# Nanobody variants against a Corynebacterium methyltransferase

The target is methylated-DNA--protein-cysteine methyltransferase, a DNA repair protein from Corynebacterium. The nanobody's site combines an extended loop with neighboring helices.

Target sequence, possibly one domain of the protein: MLRTIDTPIGPLLLTADADGLSRVDFVAVQLGRRETSKVRGEVRNDRDGASTGRRDTKKVRNEVSGGVHGGIDKRGADILDAAQEQLAEYFAGRRREFDLPLNPAPTTKFRAQIHAQLDTIGYGEISSYGELAAAVGRPAATRAVGTACGANPLPIIRPCHRVLRSDGSLGGYAGGLDIKRFLLALEEN

Starting nanobody: EVQLVESGGGLVQPGRSLTLSCAASGFTVSHSSTGWYRQAPGKQRELVAAIASGFTKYADSVKGRFTISRDNAKNSIYLQMNSLRPEDTALYYCAKFSGGWTYSLDLGNLAYWGQGTQVTVSS

Here is the predicted structure of the unmutated complex.
Amino acid sequence: MLRTIDTPIGPLLLTADADGLSRVDFVAVQLGRRETSKVRGEVRNDRDGASTGRRDTKKVRNEVSGGVHGGIDKRGADILDAAQEQLAEYFAGRRREFDLPLNPAPTTKFRAQIHAQLDTIGYGEISSYGELAAAVGRPAATRAVGTACGANPLPIIRPCHRVLRSDGSLGGYAGGLDIKRFLLALEEN
Amino acid sequence: EVQLVESGGGLVQPGRSLTLSCAASGFTVSHSSTGWYRQAPGKQRELVAAIASGFTKYADSVKGRFTISRDNAKNSIYLQMNSLRPEDTALYYCAKFSGGWTYSLDLGNLAYWGQGTQVTVSS
């Protein structure tokens, strides 16, 4: 089950099933790659572009009534409701932790270990790629940690934006560095 | 600092019931994912039940017999254990996670937990 929500960093696509939230995707990053889909000959103008088309998720939300108390077929919709509410609270500065069931797709053991380590980095705190590498017993694997952070299916919820290079520079971010700066600045308040 | 204090364990006969309690401090129970784990002698610590925003998950071995709940006014987490069996004998831990509970199924590095409370099911 999918839902697009509007946020201060642009639209986010949330994916959930009855077992948990499985993905958070930056829609603008996905649409930005549309230009590289030139092989399909598509229009350069971004019709799904965040600049005009606020993906209105109200239609999707109308389907979520009663799921917390009810049958399994509404559980994914209720999880999306909780995620949307908690993300709204987070961007408003009223939430520092997420209280959600998560069900990301299976990944490698190393990536799973790195993704679990992200949860140890508290709100408004930072860690480094090197510190994460050391924490999983692979202190020489800093580049591989960066790749694992980029493969995080649940950015924001699992805070890969809180990981910097040892010199304090940003490194990379799946949603782009403007979003990474925004999230870091938000958490400084 | 996060603190979790488990209580309510003891010796009970098979088929009986027991309620475990966990008093939490240093965080708000209603805003955090929490759960119960257990460790039997010679085994790895395993998830028993987890709760996040009213959503629950249970280990298959306890499904239908155990119920996890939270009491926000008392900032506490409970495990109601019905129809207890000898294989339920273990040290039971209350746990808090910094994120969602996905990696809590595998004893993620992020759980805070206390000393545990012993449950012994024996005739």
């Amino acid at each position: 089950m999918l839902r697009t929500i509007d946020t201060p960093i642009g639209p986010l696509l949330l994916t959930a099933d009855a077992d948990g939230l499985s993905r958070v995707d930056f829609v603008a990053v996905q649409l930005g790659r549309r230009e590289t889909s030139k092989v399909r000959g598509e229009v350069r103008n971004d019709r799904d572009g965040a600049s005009t088309g606020r993906r209105d998720t109200k239609k999707v939300r109308n389907e979520v009534s009663g799921g917390v108390h009810g049958g399994i077929d509404k559980r994914g919709a209720d999880i999306l409701d909780a995620a949307q509410e908690q993300l709204a609270e987070y961007f408003a500065g009223r939430r520092r932790e997420f209280d959600l069931p998560l069900n990301p797709a299976p990944t490698t053991k190393f990536r799973a270990q790195i993704h679990a380590q992200l949860d140890t980095i508290g709100y408004g705190e930072i860690s480094s790629y090197g510190e994460l590498a050391a924490a999983v017993g692979r202190p020489a694997a800093t580049r591989a940690v960066g790749t694992a952070c980029g493969a995080n299916p649940l950015p924001i919820i699992r805070p890969c934006h809180r990981v910097l290079r040892s010199d304090g520079s940003l490194g990379g971010y799946a949603g782009g560095l403007d979003i990474k700066r925004f999230l870091l600045a938000l958490e400084e308040n | 600092e996060v603190q979790l204090v488990e209580s309510g364990g003891g010796l009970v006969q098979p088929g009986r019931s027991l309620t475990l309690s966990c008093a939490a401090s240093g965080f708000t129970v209603s805003h955090s994912s929490t759960g119960w784990y257990r460790q039997a002698p010679g085994k790895q610590r395993e998830l028993v039940a987890a709760i996040a925003s009213g959503f629950t998950k249970y280990a298959d071995s306890v499904k239908g017999r155990f119920t996890i709940s939270r009491d926000n006014a008392k900032n506490s987490i409970y495990l109601q254990m019905n129809s207890l069996r000898p294989e339920d004998t273990a040290l039971y831990y209350c746990a808090k996670f910094s994120g969602g509970w996905t990696y809590s199924l595998d004893l993620g590095n992020l759980a805070y937990w206390g000393q545990g409370t012993q449950v012994t099911v024996s005739s």

Numbering is sequential along each chain and follows no antibody scheme. All structures, and all gains or losses in binding, are computed rather than measured. Each variant is compared with the parent sequence, the best design up to that point.

## CDR2 at the target helix, and the middle of CDR3

What does Phe55Leu + Tyr103Thr do? Predicted affinity falls sharply, and the nanobody cannot be reliably placed. In the parent sequence, CDR2's Phe55 lies against target Arg75, Asp78, Ile79 and Pro101, while CDR3's Tyr103 has no consistent partner. Leucine may cover that patch less fully than a ring, though either change could be responsible.

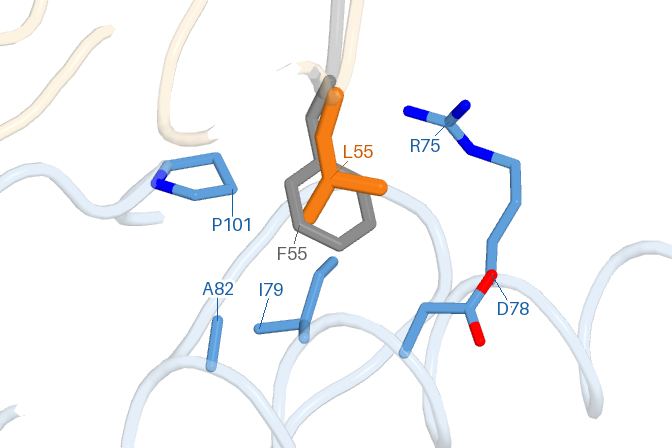
Phe55Leu beside target Arg75, Ile79 and Pro101, with the old side chain gray, the new one orange and target residues blue. Dashes in these pictures mark polar contacts in a single prediction; the description keeps to bonds found in a majority of the models.

How does Phe55Tyr + Tyr103Phe compare? It also scores far below the parent sequence, with no dependable binding geometry. Both positions stay aromatic, so rings alone are not enough. The added hydroxyl may be costly to bury near target Ile79 and Pro101, or the one removed from binder position 103 may matter.

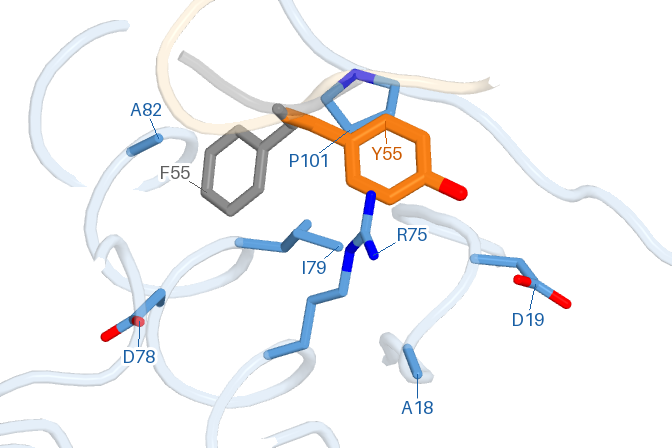
Phe55Tyr, overlaid on the earlier pose, near target Asp78, Ile79 and Pro101.

What happens with Ser104Gln? Predicted affinity rises, and the change is carried forward. Neither side chain touches the target consistently, and binder Phe55 loses its contact with target Arg75, so the contacts do not explain the gain.

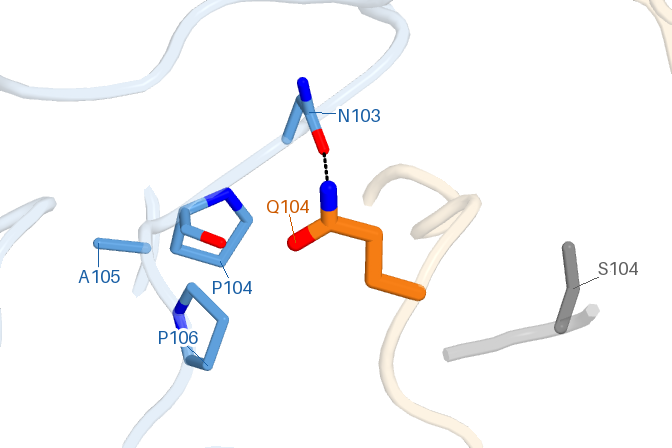
Ser104Gln near target Asn103 and Pro104, with the old binder overlaid on the new pose.

## Along the target's extended loop

How does Ser32Tyr + Trp101Lys fare? This variant is expected to be a much weaker binder, and its placement is uncertain. In the parent sequence, Ser32 hydrogen-bonds to target Glu97, while Trp101 rests on target Pro101 and pairs its backbone with target Leu102. Tyrosine could crowd the first site, and lysine could bring an unpaired charge to the second.

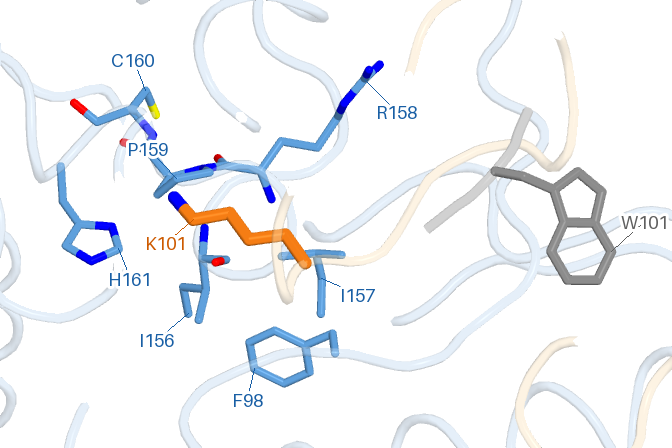
Trp101Lys, overlaid on the earlier pose, near target Phe98, Ile157 and Arg158.

What follows from Phe55Lys + Gln104Met? Predicted affinity falls steeply, leaving no trustworthy complex. The parent's Phe55 meets target Asp78, Ile79, Ala82 and Pro101, a mostly nonpolar patch that probably suits lysine poorly despite the aspartate. The variant also gives up the helpful Gln104, so the cause cannot be separated.

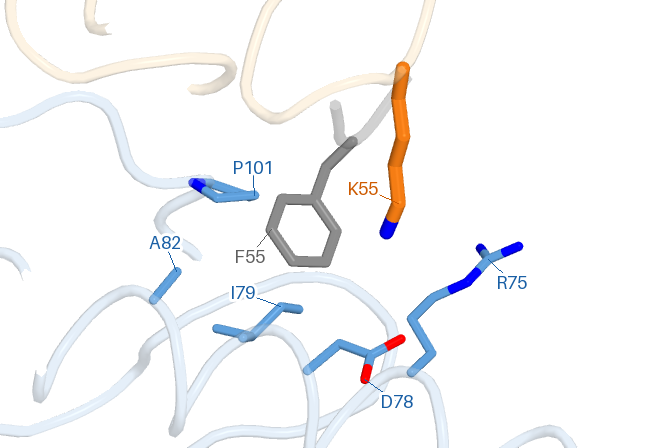
Phe55Lys beside target Asp78, Ile79, Ala82 and Pro101.

Where does Ala52Ser + Thr102Ala stand? It scores far below the parent sequence and has no clear docking position. Binder Ala52 had fitted against target Asp99 and Leu100, and binder Thr102 against target Leu102 and Pro104. Added polarity at the first site or reduced bulk at the second could account for the loss.

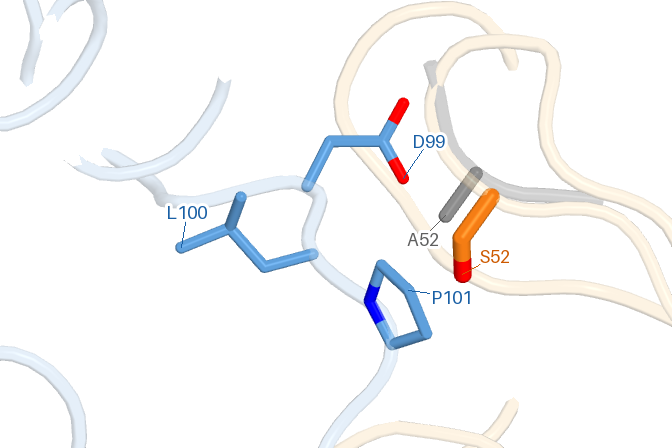
Ala52Ser beside target Asp99, Leu100 and Pro101.

What does Thr102Val do alone? Predicted affinity is about unchanged, and the parent sequence stays. Valine keeps threonine's branched shape, with a methyl replacing the hydroxyl. It still meets target Pro104 but no longer target Leu102, and binder Ser32 loses its hydrogen bond to target Glu97.

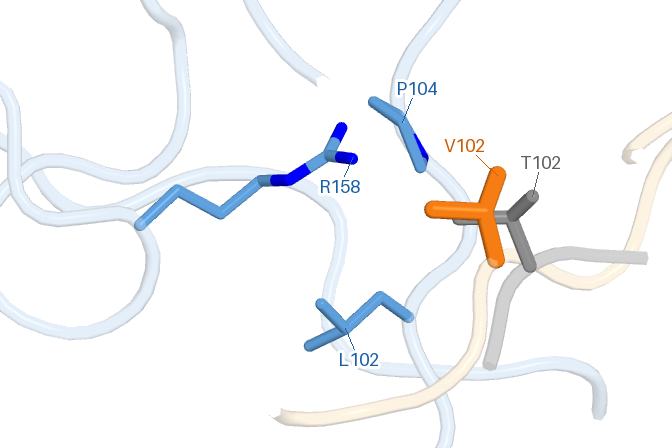
Thr102Val near target Leu102, Pro104 and Arg158.

And Ser98Pro + Thr102Val? This pair scores above the parent sequence, and both changes are kept. Binder Pro98 retains serine's contact with target Asp119 and also reaches Thr120, while binder Val102 touches target Leu102 and Pro104, as threonine did. Since valine alone makes little difference, proline probably supplies the gain, by itself or in concert with valine, perhaps by stiffening CDR3.

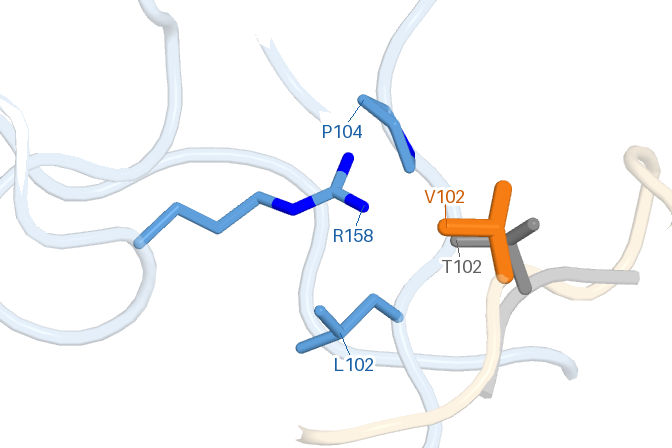
Thr102Val in the paired variant, with target Leu102, Pro104 and Arg158.

What does Ala52Ser do by itself? It scores about level with the parent sequence and is not adopted. Serine stays against target Asp99 and Leu100 but lacks the contact alanine now makes with target Pro101. This tolerance points toward Thr102Ala as the problem in the earlier pair, although the parent sequence has changed since.

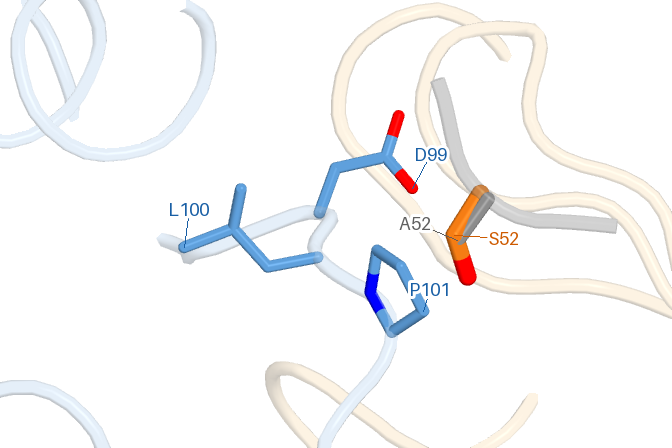
Ala52Ser as a single change, near target Asp99, Leu100 and Pro101.

What is the effect of Ser53Lys? Predicted affinity falls greatly, and no reliable arrangement emerges. Binder Ser53 hydrogen-bonds to target Gln86 and Asp99, with backbone groups joining in at the aspartate. Lysine offers a complementary charge, but is probably too long for such a close fit.

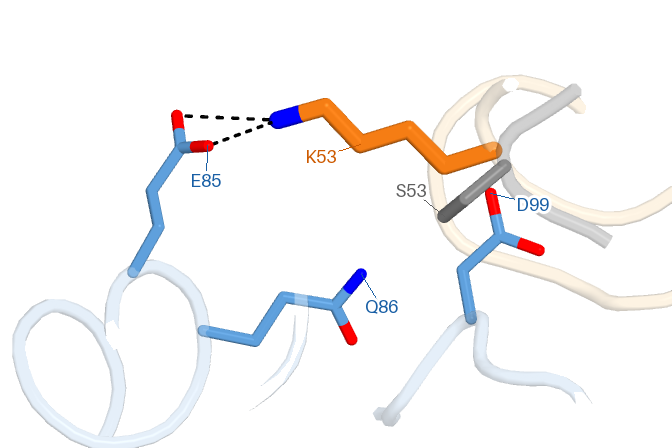
Ser53Lys beside target Glu85, Gln86 and Asp99.

## CDR1 and CDR3 across the loop and adjoining helix

How does Ser32Phe + Leu110Lys turn out? A much weaker binder is expected, with no settled position on the target. In this parent sequence, Ser32 only grazes target Glu97 and Asp99, and Leu110 leans on target Ala116. A ring may not fit beside the acidic loop, and lysine is an unlikely match for alanine's methyl group. Neither effect is isolated.

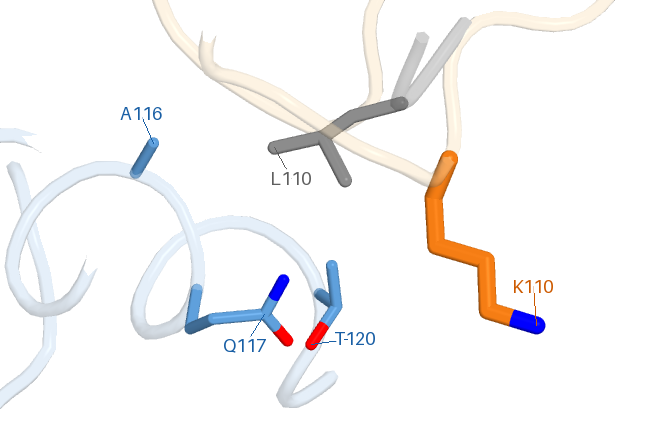
Leu110Lys near target Ala116, Gln117 and Thr120.

What comes of His31Asn + Gly99Leu? The variant scores far below the parent sequence, and its interface is unresolved. Both original residues make only faint contact, His31 with target Arg95, Glu97 and Asp99, and Gly99 with target Phe98 and Asp119. Lost contacts explain little, but glycine may provide room or a backbone turn that leucine cannot.

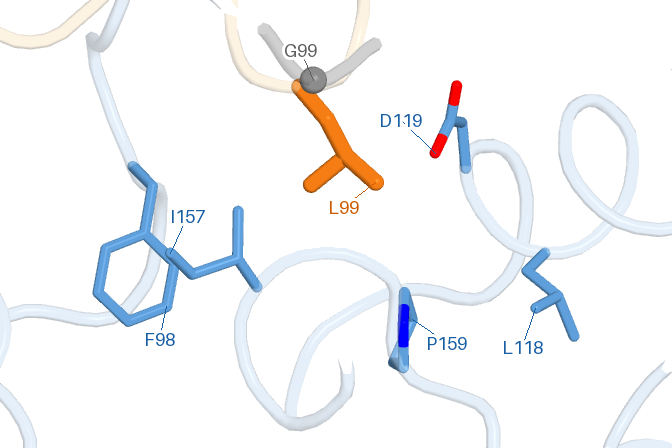
Gly99Leu among target Phe98, Leu118, Asp119 and Ile157.

What about Trp101Met + Tyr103Thr? Predicted affinity rises sharply, and both changes enter the parent sequence. Like the tryptophan it replaces, Met101 rests on target Pro101 and forms backbone hydrogen bonds with target Leu100 and Leu102. Binder Tyr103 had by now settled against target Asp19 and Asn103 and paired with the backbone of target Leu102, whereas threonine has no lasting contact.

Elsewhere, binder Gln104 gains a hydrogen bond to target Asn103, while binder Ser53 loses its bond to target Gln86 and part of its bonding to Asp99. Slimmer side chains may let CDR3 seat better, but the contacts do not fully explain so large a gain, and neither change can take sole credit.

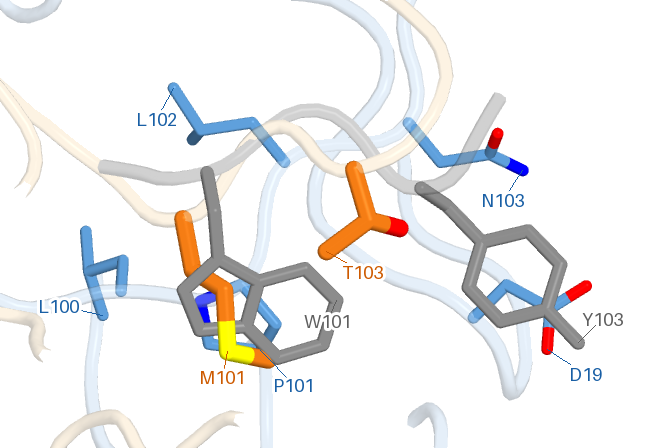
Trp101Met + Tyr103Thr with target Asp19 and Leu100 through Asn103.

## Close contacts around the target loop

How does Ala52Gly + Pro98Arg compare? It scores far below the parent sequence, without a credible bound structure. Glycine removes the methyl group of a residue nestled against target Asp99, Leu100 and Pro101. Arginine might pair with target Asp119, which proline touches, but gives up proline's rigidity. Both binder loops may become too flexible.

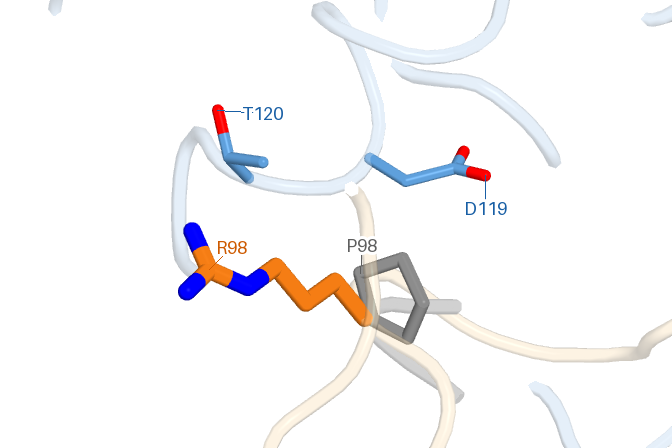
Pro98Arg, overlaid on the earlier pose, beside target Asp119 and Thr120.

What happens with Gly100Ile + Met101Val? Predicted affinity drops a long way, and the binding mode is unclear. Binder Gly100 only brushes target Phe98, Leu100 and Leu102, but its neighbor Met101 pairs backbone to backbone with that loop. Adjacent branched side chains could obstruct this close approach.

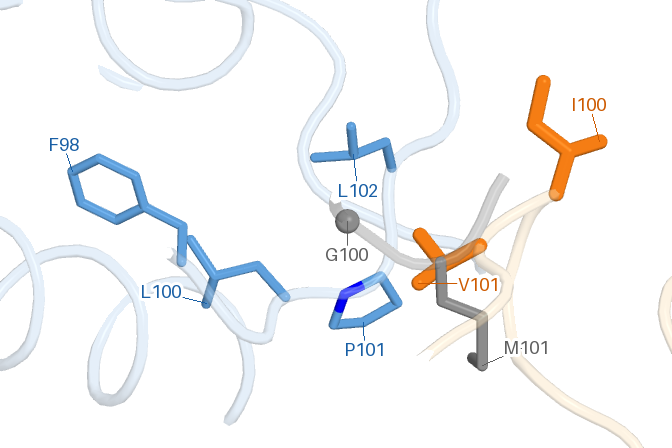
Gly100Ile + Met101Val near target Phe98, Leu100, Pro101 and Leu102.

Where does Ala52Leu + Pro98Arg land? It is expected to be a far weaker binder and cannot be positioned with confidence. Leucine may overfill alanine's space against target Asp99 through Pro101. However, Pro98Arg, beside target Asp119, also accompanies Ala52Gly and could explain both losses.

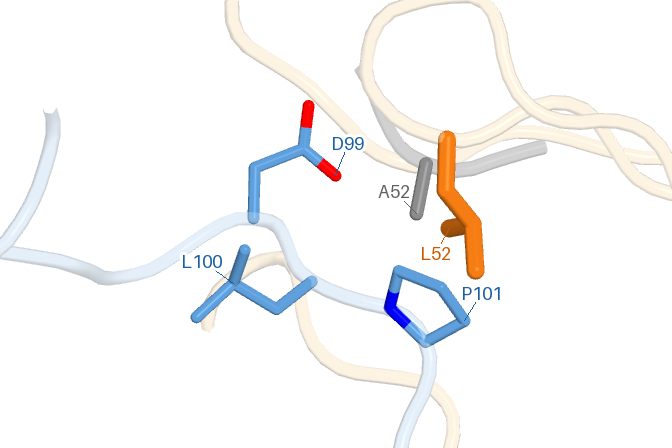
Ala52Leu beside target Asp99, Leu100 and Pro101.

What does Ser30Lys + Gly99Arg bring? Predicted affinity falls heavily, with no well-defined complex. Binder Ser30 skims target Asp99, and binder Gly99 skims target Phe98 and Asp119. Positive charges might seem suited to these acidic neighbors, but arginine may lack room where glycine sits.

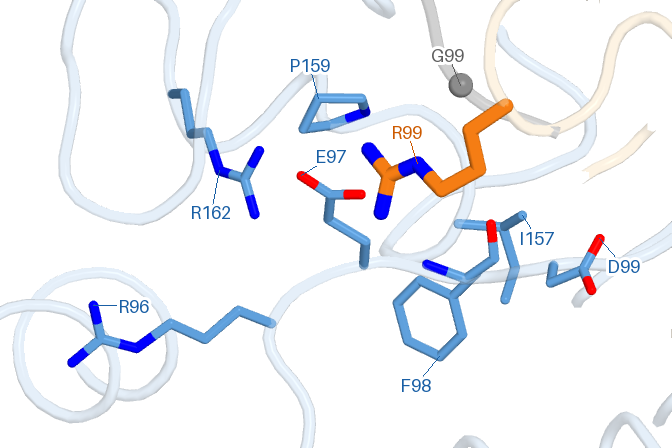
Gly99Arg near target Glu97, Phe98, Asp99 and Ile157.

How does Gly99Tyr + Met101Leu fare? It scores far below the parent sequence, and its contacts cannot be assigned. Tyrosine adds bulk near target Phe98 and Asp119, while leucine introduces a branch where methionine lies on target Pro101. Crowding at binder position 99 would fit every replacement tried there, though each comes with a second change.

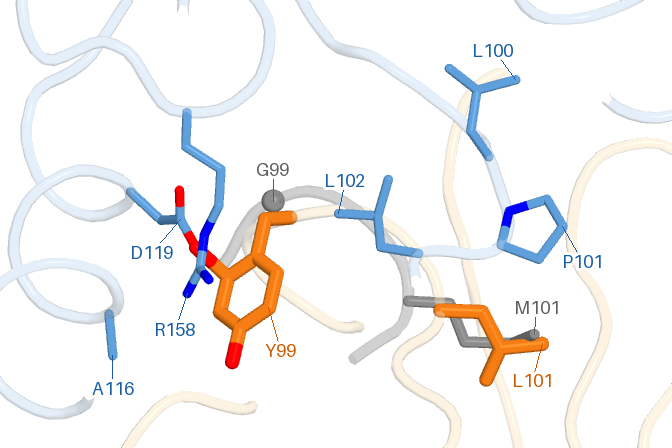
Gly99Tyr + Met101Leu with target Leu100, Pro101, Leu102 and Asp119.

## The whole interface

The best design carries Ser98Pro + Trp101Met + Thr102Val + Tyr103Thr + Ser104Gln. It is expected to be a much stronger binder than the start, and its interface is modelled with confidence.

Its sequence: EVQLVESGGGLVQPGRSLTLSCAASGFTVSHSSTGWYRQAPGKQRELVAAIASGFTKYADSVKGRFTISRDNAKNSIYLQMNSLRPEDTALYYCAKFPGGMVTQLDLGNLAYWGQGTQVTVSS

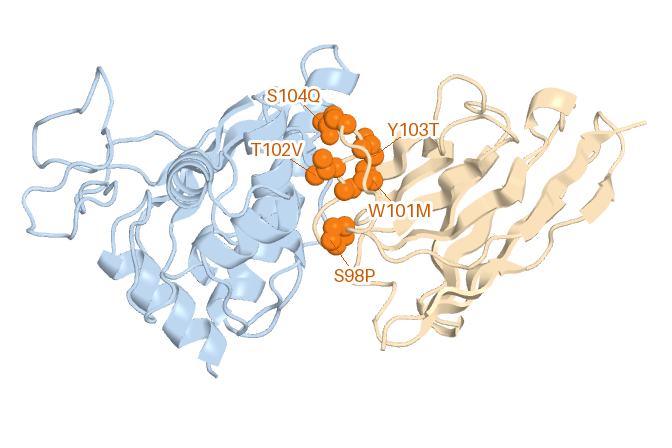
The final complex, with the target pale blue, the binder pale orange and side chains that differ from the start as orange spheres.

What does this target want from a binder? The predictions favor polar partners for the acidic start of its loop. Target Glu97 takes a hydrogen bond from binder Ser32 and a salt bridge from Lys96. Target Asp99 takes hydrogen bonds from binder Ser33 and Ser53 and a salt bridge from framework Arg70.

Further along, they favor backbone pairing and nonpolar contact. Binder Ala52, Phe55 and the flexible, unbranched Met101 surround target Pro101, with the phenyl ring also covering the nearby helix. Binder Val102 meets target Leu102, and the polar Gln104 bonds to target Asn103. Rigid Pro98 and nonpolar Leu110 on the binder rest against target Asp119 and Ala116, respectively.

The clearest change to avoid is lysine at binder position 53. On the weaker evidence of paired changes, the predictions also favor keeping Phe55, a small residue at binder position 32 and the glycines at 99 and 100. Despite the site's acidic residues, every variant that adds lysine or arginine scores far below its parent sequence, which suggests that fit matters more here than extra positive charge.